# Reviewing a nanobody against a bacterial zinc-finger protein

The site on this zinc-finger domain-containing protein from Halodesulfovibrio spirochaetisodalis placed an acidic loop beside a patch of aromatic side chains. A binder had to cover the oily surface without stranding charged groups that would otherwise be in water. All structures and binding effects described here were computed, and none was measured.

Target sequence: MVKYIEIEKSGQIYCSDCEQGWIKKFFLKKIKKDIFVCDECESLWFSLKGIILEQSDFFTGYLKRKGYITTEGFDDWDSILEDGDYVNFDEIKDFVEKHKIKVVVLE

Starting nanobody: QVQLQESGGGLVQAGGSLRLSCAASGNIPLPILMGWYRQAPGKEREFVAAINVQQLTFYADSVKGRFTISRDNAKNTVYLQMNSLKPEDTAVYYCASLIQGYWGQGTQVTVSS

Structure prediction before any mutation:
Amino acid sequence: MVKYIEIEKSGQIYCSDCEQGWIKKFFLKKIKKDIFVCDECESLWFSLKGIILEQSDFFTGYLKRKGYITTEGFDDWDSILEDGDYVNFDEIKDFVEKHKIKVVVLE
Amino acid sequence: QVQLQESGGGLVQAGGSLRLSCAASGNIPLPILMGWYRQAPGKEREFVAAINVQQLTFYADSVKGRFTISRDNAKNTVYLQMNSLKPEDTAVYYCASLIQGYWGQGTQVTVSS
């Protein structure tokens, strides 16, 4: 579990693993769930709260292990994933406040 | 935001080769999952190849064995080496950052028979 969350002034959440990327949402069609991916290190979480509470997976490694893409190509990105927006702090604000997790705004 | 610029397109005869380049803007590191897509007139855009920061590569079946994607992180550049070109490879080729969804402006590749 992380001790604090860093956010950009506009609300994007910095990745706790690399501290450089922002967390982007995708909808993974095969499991019909949102997943959350760092755009700089490919850290992957399966829930919004998991970004704080859980160890990350590796995005392209996960997709390969599950057979959603092959080592020789992924022909159907759009059939596997639906792009979402970057996660905004407002989406996790209540959880952060309830658990008294420190928030640092980077300028 | 990363700005992407493709170069290296042109006219080549069937059986020939071209190398495309995609440069990411200035001081910004190359996004970790980069790809190439292409779009021929009257057709939908299709995936060509992708590469991540750890050099794991992915290819569409139609280009396997002929095309090679590579990246030079020091130069913030992704390359697509296209060998054994066919008229069917004629398209505008786009560089993209797949996680972020940023696109370049495209470079035309024309393969004559």

Residues are numbered sequentially along each chain, not by an antibody scheme. At the start, the binder's CDR1 lay against the target's acidic stretch, Asp39 to Glu42. CDR2 reached target Phe58, Thr60 and Phe74, while CDR3 met target Lys24, Phe26, Asp39 and Trp77. Each step was compared with the parent sequence, the best design up to that point.

## CDR3 and the aromatic patch

In the Gln100Lys variant, the predicted interaction with the target was strengthened. This CDR3 residue kept its backbone hydrogen bond to target Lys24 and its packing on Asp39, but traded a hydrogen bond to the Asp39 backbone for a salt bridge with Glu40. A positive charge probably suited the acidic loop better than a neutral amide. Lys100 entered the parent sequence.

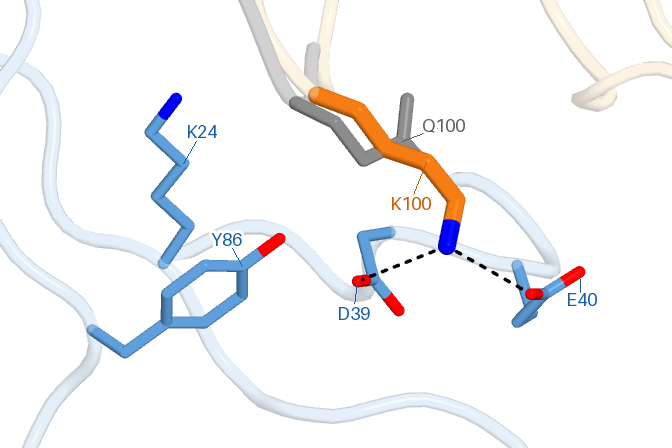
Gln100Lys near target Lys24, Asp39 and Glu40, with the old side chain gray, the new one orange and target residues blue. Each close-up shows one of several predicted models, with close polar atoms joined by dashes; the text follows the consensus of the predictions, so the two can differ.

The next step combined Phe58Leu in CDR2 with Leu98Trp and Lys100Asn in CDR3, and in silico it looked like a large downgrade. The old residues had supplied packing on target Thr60, Ile69 and Trp77, as well as the Glu40 salt bridge. The variant could not be placed reliably, so no single change could be blamed.

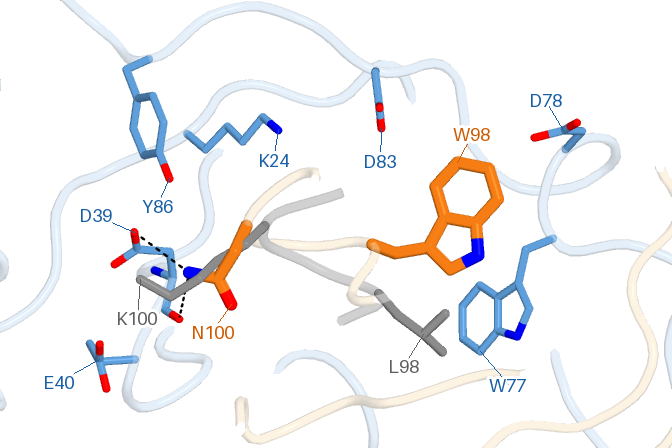
Leu98Trp and Lys100Asn near target Asp39, Glu40 and Trp77.

Ala50Glu with Phe58Ser, both in CDR2, pushed predicted binding sharply downward and left the binding mode uncertain. Ala50 had made no consistent contact in the parent sequence, whereas binder Phe58 had rested on target Thr60 and Ile69. Losing that ring or adding an acid near a hydrophobic surface could each have been costly.

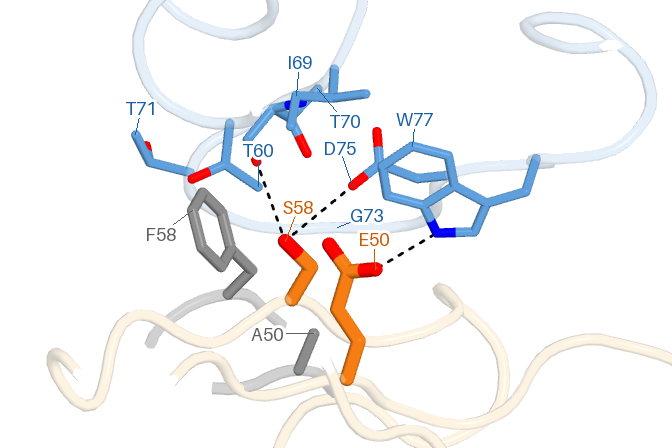
Phe58Ser and Ala50Glu near target Thr60, Ile69 and Asp75.

Under Thr57Arg in CDR2 and Leu98Thr and Ile99Pro in CDR3, the modelled interface became much weaker, with no dependable pose. Thr57 had lacked a stable contact, but Leu98 had covered target Trp77. Ile99 had nestled against target Phe26, Val37, Asp39 and Phe59, with its backbone bonded to Lys24. Threonine offers less oily surface and proline cannot donate a backbone hydrogen bond, so either may have contributed.

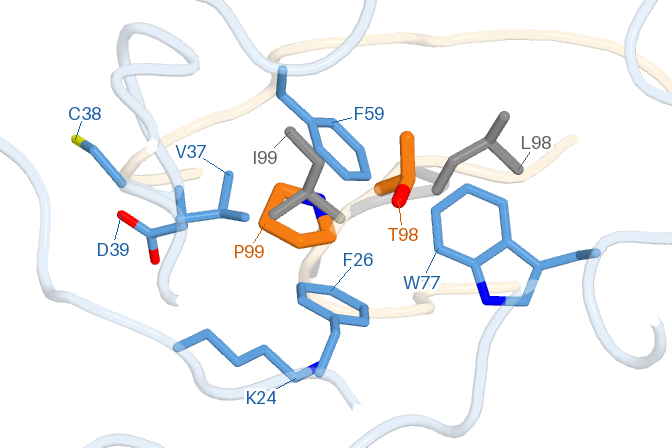
Ile99Pro and Leu98Thr, laid onto the earlier pose, near target Lys24, Phe26 and Trp77.

All told, the Phe58Tyr and Ile99Tyr variant was predicted to bind far more weakly. Again no trustworthy arrangement emerged. Tyrosine added only a hydroxyl at binder position 58, but at 99 it replaced a compact, closely surrounded side chain with a large ring, making crowding there a plausible cause.

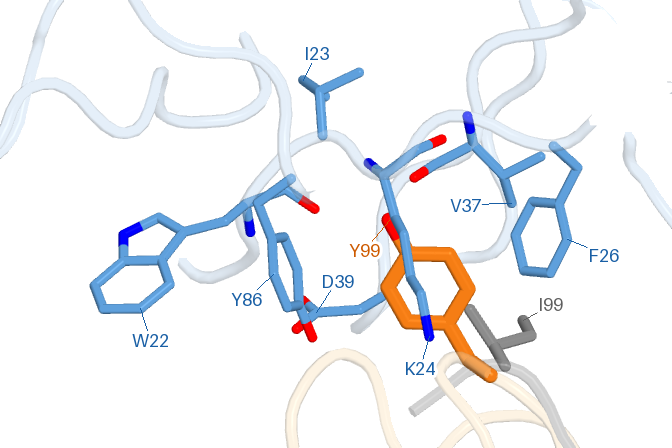
Ile99Tyr, laid onto the earlier pose, near target Phe26, Val37 and Asp39.

## The CDR2 rim and the acidic loop

What Tyr59Gly did was leave predicted binding about as it was. This CDR2 tyrosine had only grazed target Gly73, and the glycine only grazed Phe74, suggesting that the ring contributed little. The change was not kept.

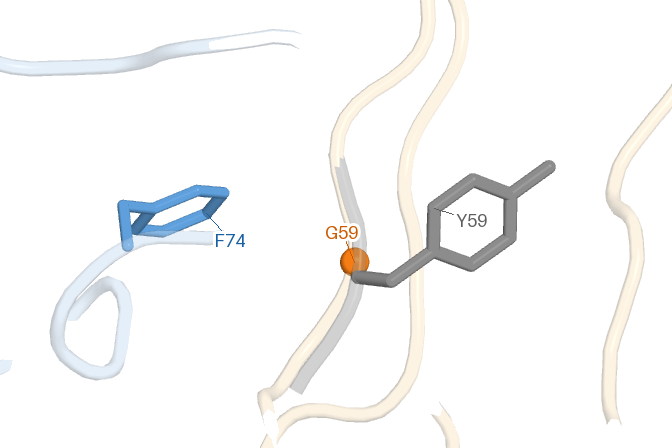
Tyr59Gly near target Phe74, with the old binder laid onto the new pose.

In the variant with Ile32Gly in CDR1 and Asn52Ile in CDR2, the computed interaction was weakened. Ile32 had lain along target Asp39 to Glu42, which glycine hardly reached. Ile52 still touched target Thr60 but could not reproduce asparagine's hydrogen bond, and binder Leu33 and Gln54 also lost packing. The step did not separate the two changes.

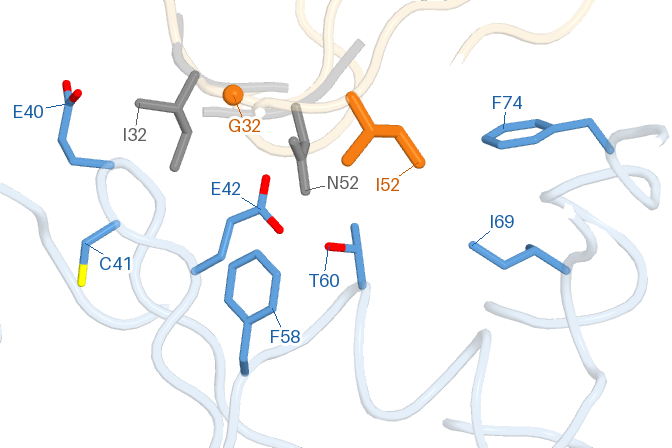
Ile32Gly and Asn52Ile near target Glu40, Glu42 and Thr60.

Paired with Pro29Arg in the same loop, Ile32Gly looked like a large upgrade in silico. Pro29 had made no lasting contact, whereas arginine hydrogen-bonded to target Gln20 and formed a salt bridge with Glu40. Gly32 again gave up most of its packing, but binder Pro31 now met target Glu40, and binder Leu33 and framework Tyr37 engaged target Phe74. Arginine's charge and reach were a likely benefit, though glycine may have helped the loop settle. Both changes were carried forward.

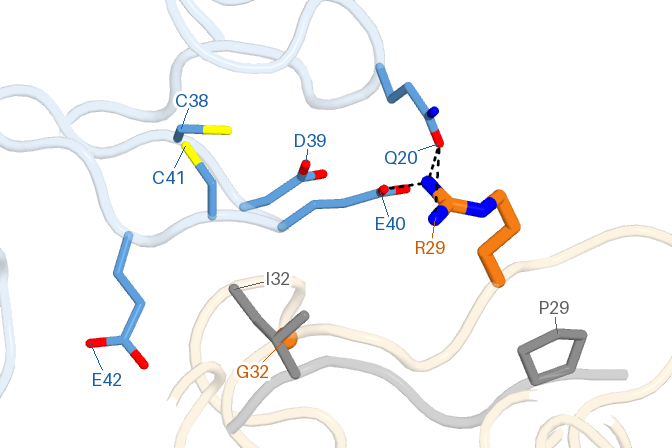
Ile32Gly and Pro29Arg near target Gln20, Asp39 and Glu40.

Leu56His moved predicted binding essentially nowhere and was not retained. This CDR2 leucine had brushed target Lys64, and histidine found no regular partner, as expected of a peripheral position.

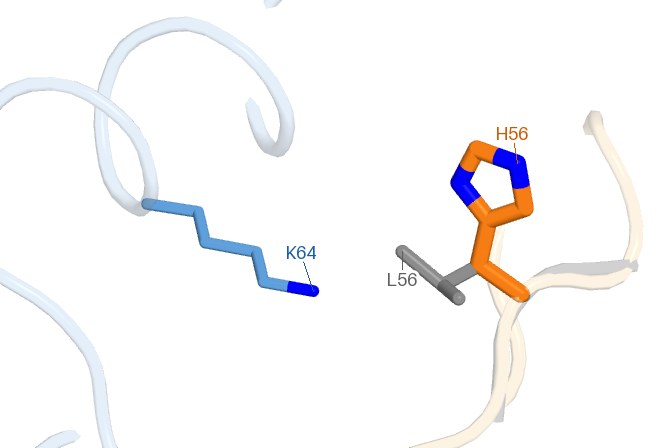
Leu56His near target Lys64.

## The central contacts and their neighbours

Under Val53Asn in CDR2 and Ile99Val in CDR3, the modelled interface became much weaker. Val99 kept isoleucine's partners. Asn53, however, exchanged packing on target Cys41, Glu42 and Phe58, and a backbone bond to Glu42, for a hydrogen bond to the Glu40 backbone. Binder Arg29 also lost its hydrogen bond and salt bridge. The contacts pointed toward position 53, although neither change was tested alone.

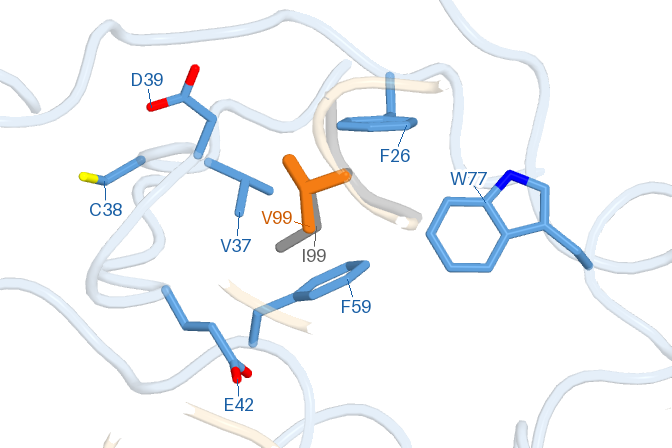
Ile99Val near target Phe26, Val37 and Phe59.

Taken together, Leu33Pro, Gln54Lys and Gly101Arg, one in each CDR, were predicted to bind more weakly. Pro33 lost leucine's contact with target Phe74, while Lys54 stayed on target Phe58. Arg101 formed salt bridges with target Asp78 and Asp83 but sat near the like-charged Lys24, which glycine had scarcely touched. The new ion pairs apparently did not offset the losses, including binder Arg29's bridge to target Glu40.

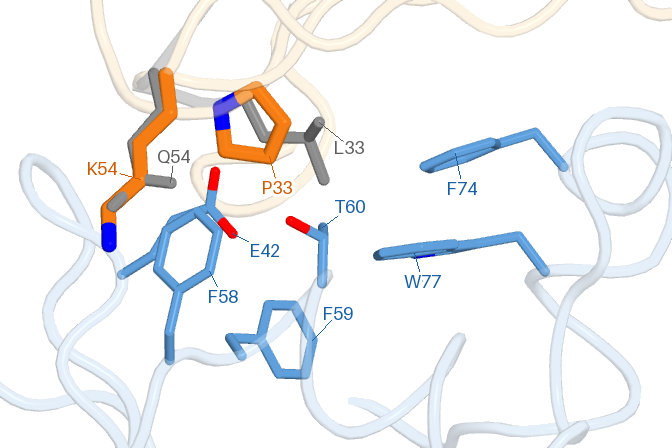
Leu33Pro and Gln54Lys near target Phe58, Thr60 and Phe74.

What Gln54Arg, Leu56Glu and Phe58Tyr did together in CDR2 was boost predicted binding, and all three joined the parent sequence. Local contacts explained little: Arg54 packed on target Phe58 as glutamine had, Glu56 barely reached it, and Tyr58 kept target Ile69 and Phe74 while losing Thr71. Elsewhere, binder Lys100 lost its bridge to target Glu40, but the backbones of binder Gly32 and Leu33 gained hydrogen bonds to target Asp39 and Glu42. The binder may have seated better as a whole.

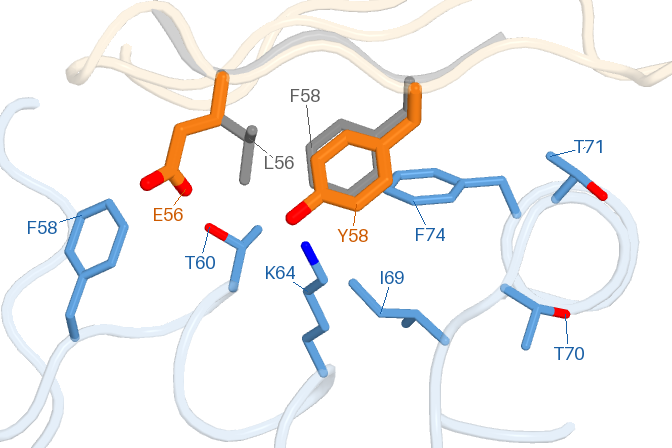
Phe58Tyr and Leu56Glu near target Phe58, Lys64, Ile69 and Phe74.

In the Arg54Tyr and Tyr59Phe variant, the predicted interaction was weakened. Tyr54 remained on target Phe58, and Phe59 in the binder turned a glancing contact with target Thr71 into a backbone hydrogen bond. However, both new CDR1 backbone bonds disappeared, binder Leu33 left target Trp77, and framework Asp61 approached target Glu72, another acid. The cost seemed to lie away from the changed residues.

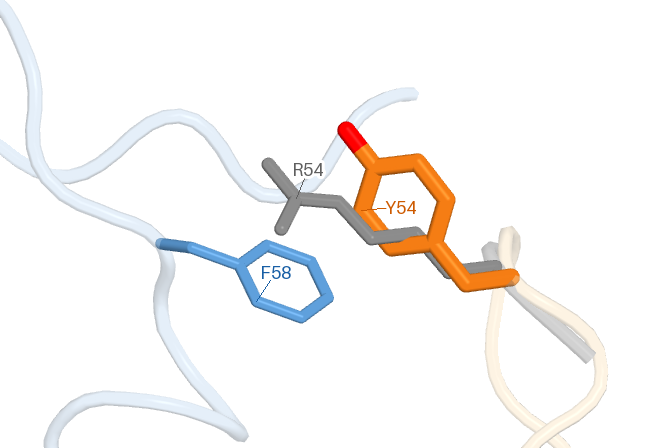
Arg54Tyr near target Phe58.

## CDR1 and its neighbours

Checked in silico, Arg29Lys, Gly32Glu and Tyr58Leu looked like a downgrade. Despite keeping the charge, Lys29 lost the salt bridge to target Glu40 and only skimmed Gln20. Glu32 set an acid against target Glu40 and lost glycine's backbone bond to Asp39. Leu58 kept target Phe74 but not Ile69. Any of these could have mattered.

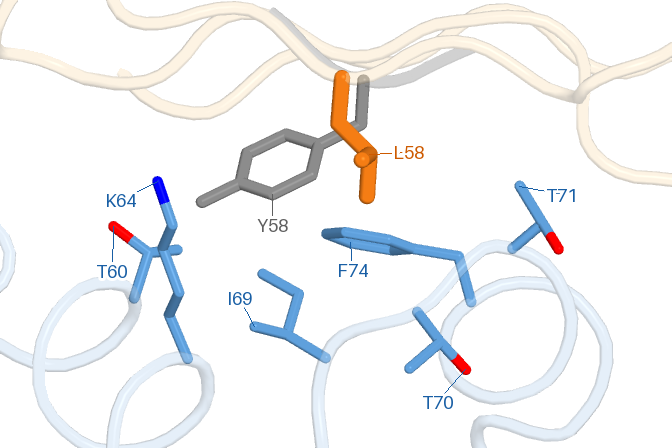
Tyr58Leu near target Ile69 and Phe74.

Pro31Tyr, Gly32Asn and Leu33Ser pushed predicted binding steeply downward. Tyr31 stayed as marginal as proline, and Asn32 touched target Glu40 but lacked the backbone bond to Asp39. Ser33 added a hydrogen bond to target Glu42 while giving up packing on Thr60, Phe74 and Trp77. A small polar group was probably a poor substitute for that hydrophobic cover, and binder Arg29 lost its salt bridge too.

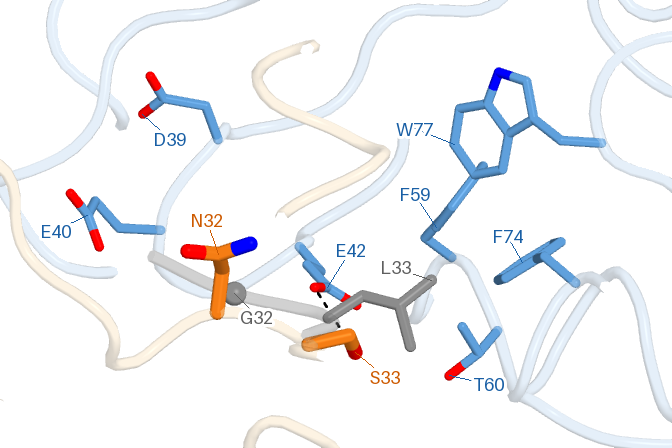
Leu33Ser and Gly32Asn near target Glu40, Glu42, Phe74 and Trp77.

Under Val53Asn, Arg54Val and Lys100Gln, the computed interface became far weaker. Asn53 again lost valine's contacts, and Val54 fell short of target Phe58. Gln100 offered only a hydrogen bond to target Asp39, where lysine had made a salt bridge. This agreed with the earlier results at binder positions 53 and 100 without isolating either.

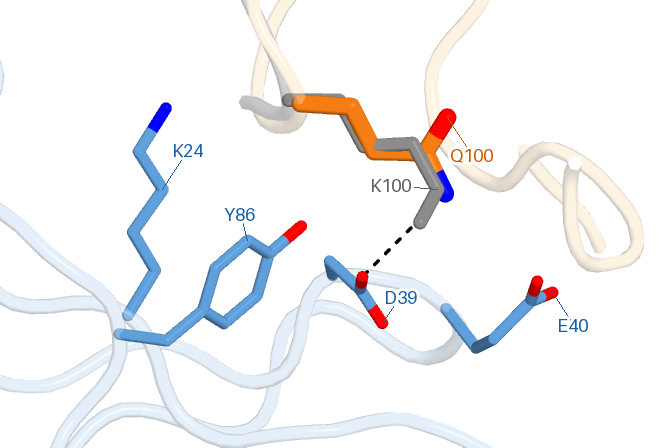
Lys100Gln near target Lys24, Asp39 and Glu40.

Overall, the Arg29Trp and Leu33Phe variant was predicted to bind more weakly. Tryptophan made only fleeting contact with target Gln20 and Glu40, both of which arginine had bonded. Phe33 touched more of the target, adding Phe59, but lost the backbone bond to Glu42, and binder Tyr37 came away from target Phe74. Extra bulk apparently could not replace the polar contacts.

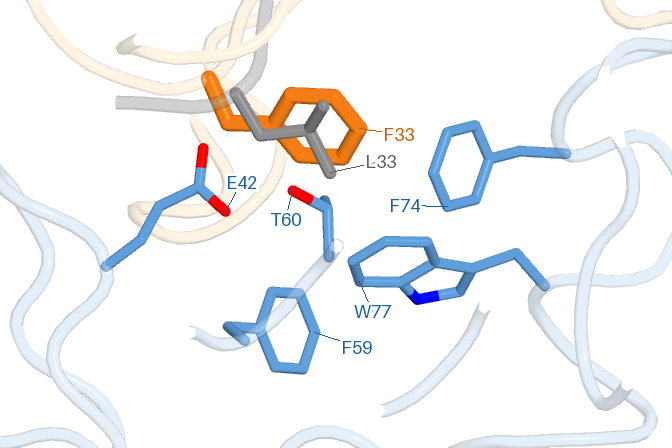
Leu33Phe near target Glu42, Phe59, Phe74 and Trp77.

## CDR2 beside target Thr60

What Asn52Met did was reduce predicted binding. Asparagine had hydrogen-bonded to target Thr60 and packed on target Phe58, whereas methionine merely rested on Thr60. The backbone bonds of binder Gly32 and Leu33 vanished, and a new salt bridge from binder Glu56 to target Lys64 did not compensate.

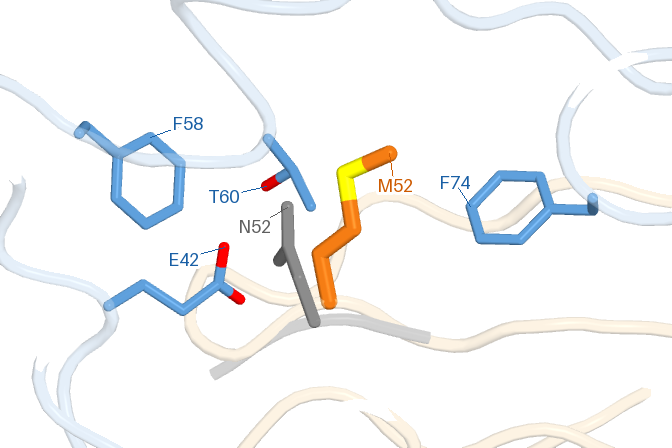
Asn52Met near target Phe58 and Thr60.

In the Asn52Tyr variant, the modelled interaction was greatly weakened. Tyrosine also packed on target Thr60 without bonding to it, and binder Leu33 lost its hold on target Glu42, Thr60 and Trp77. As with isoleucine and methionine, a larger replacement seemed to disturb its neighbours.

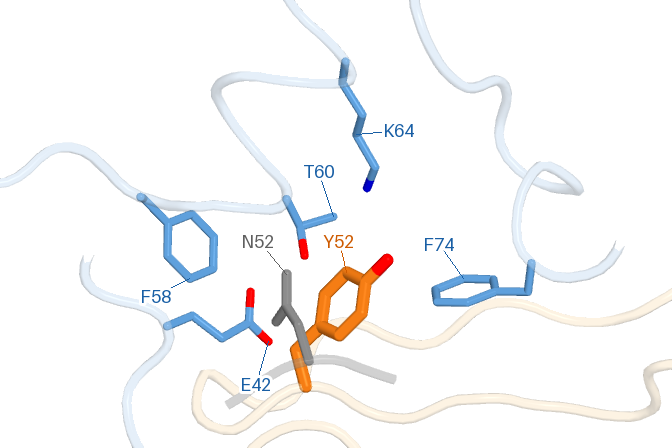
Asn52Tyr near target Glu42, Phe58 and Thr60.

## What the target favors

The best design carried Pro29Arg, Ile32Gly, Gln54Arg, Leu56Glu, Phe58Tyr and Gln100Lys. It was predicted to bind far better than the starting nanobody, with a confidently modelled interface.

Final sequence: QVQLQESGGGLVQAGGSLRLSCAASGNIRLPGLMGWYRQAPGKEREFVAAINVRQETYYADSVKGRFTISRDNAKNTVYLQMNSLKPEDTAVYYCASLIKGYWGQGTQVTVSS

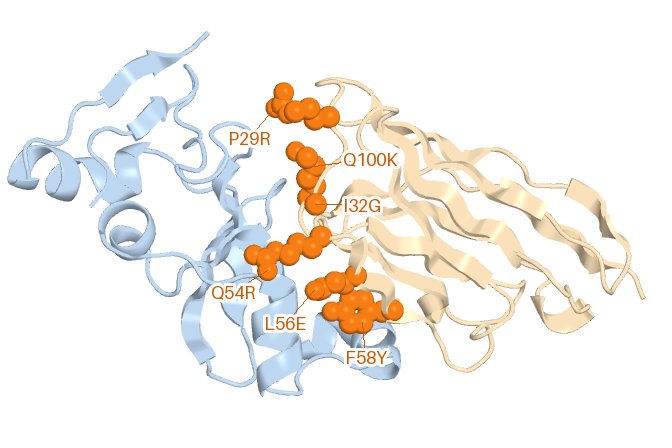
The final complex, with the target pale blue, the binder pale orange and side chains that differ from the start as orange spheres.

The predictions favor positive charge facing the target's acidic loop: lysine at binder position 100 and probably arginine at 29. They also favor a close CDR1 approach, with the backbones of Gly32 and Leu33 bonded to target Asp39 and Glu42, and a small polar Asn52 bonded to target Thr60.

The hydrophobic contacts appear best served by aliphatic side chains at binder positions 33, 53, 98 and 99 and an aromatic ring at 58, with framework Tyr37 and Phe47 helping to cover target Phe74. Most of these preferences rest on combined changes and are less certain than those at 52 and 100. Binder positions 56 and 59 look tolerant.

The predictions argue against bulk at binder position 52, polar replacements at 33 or 53, and proline or a large ring at 99. They also discourage adding a salt bridge or extra packing at the expense of the CDR1 contacts with the acidic loop.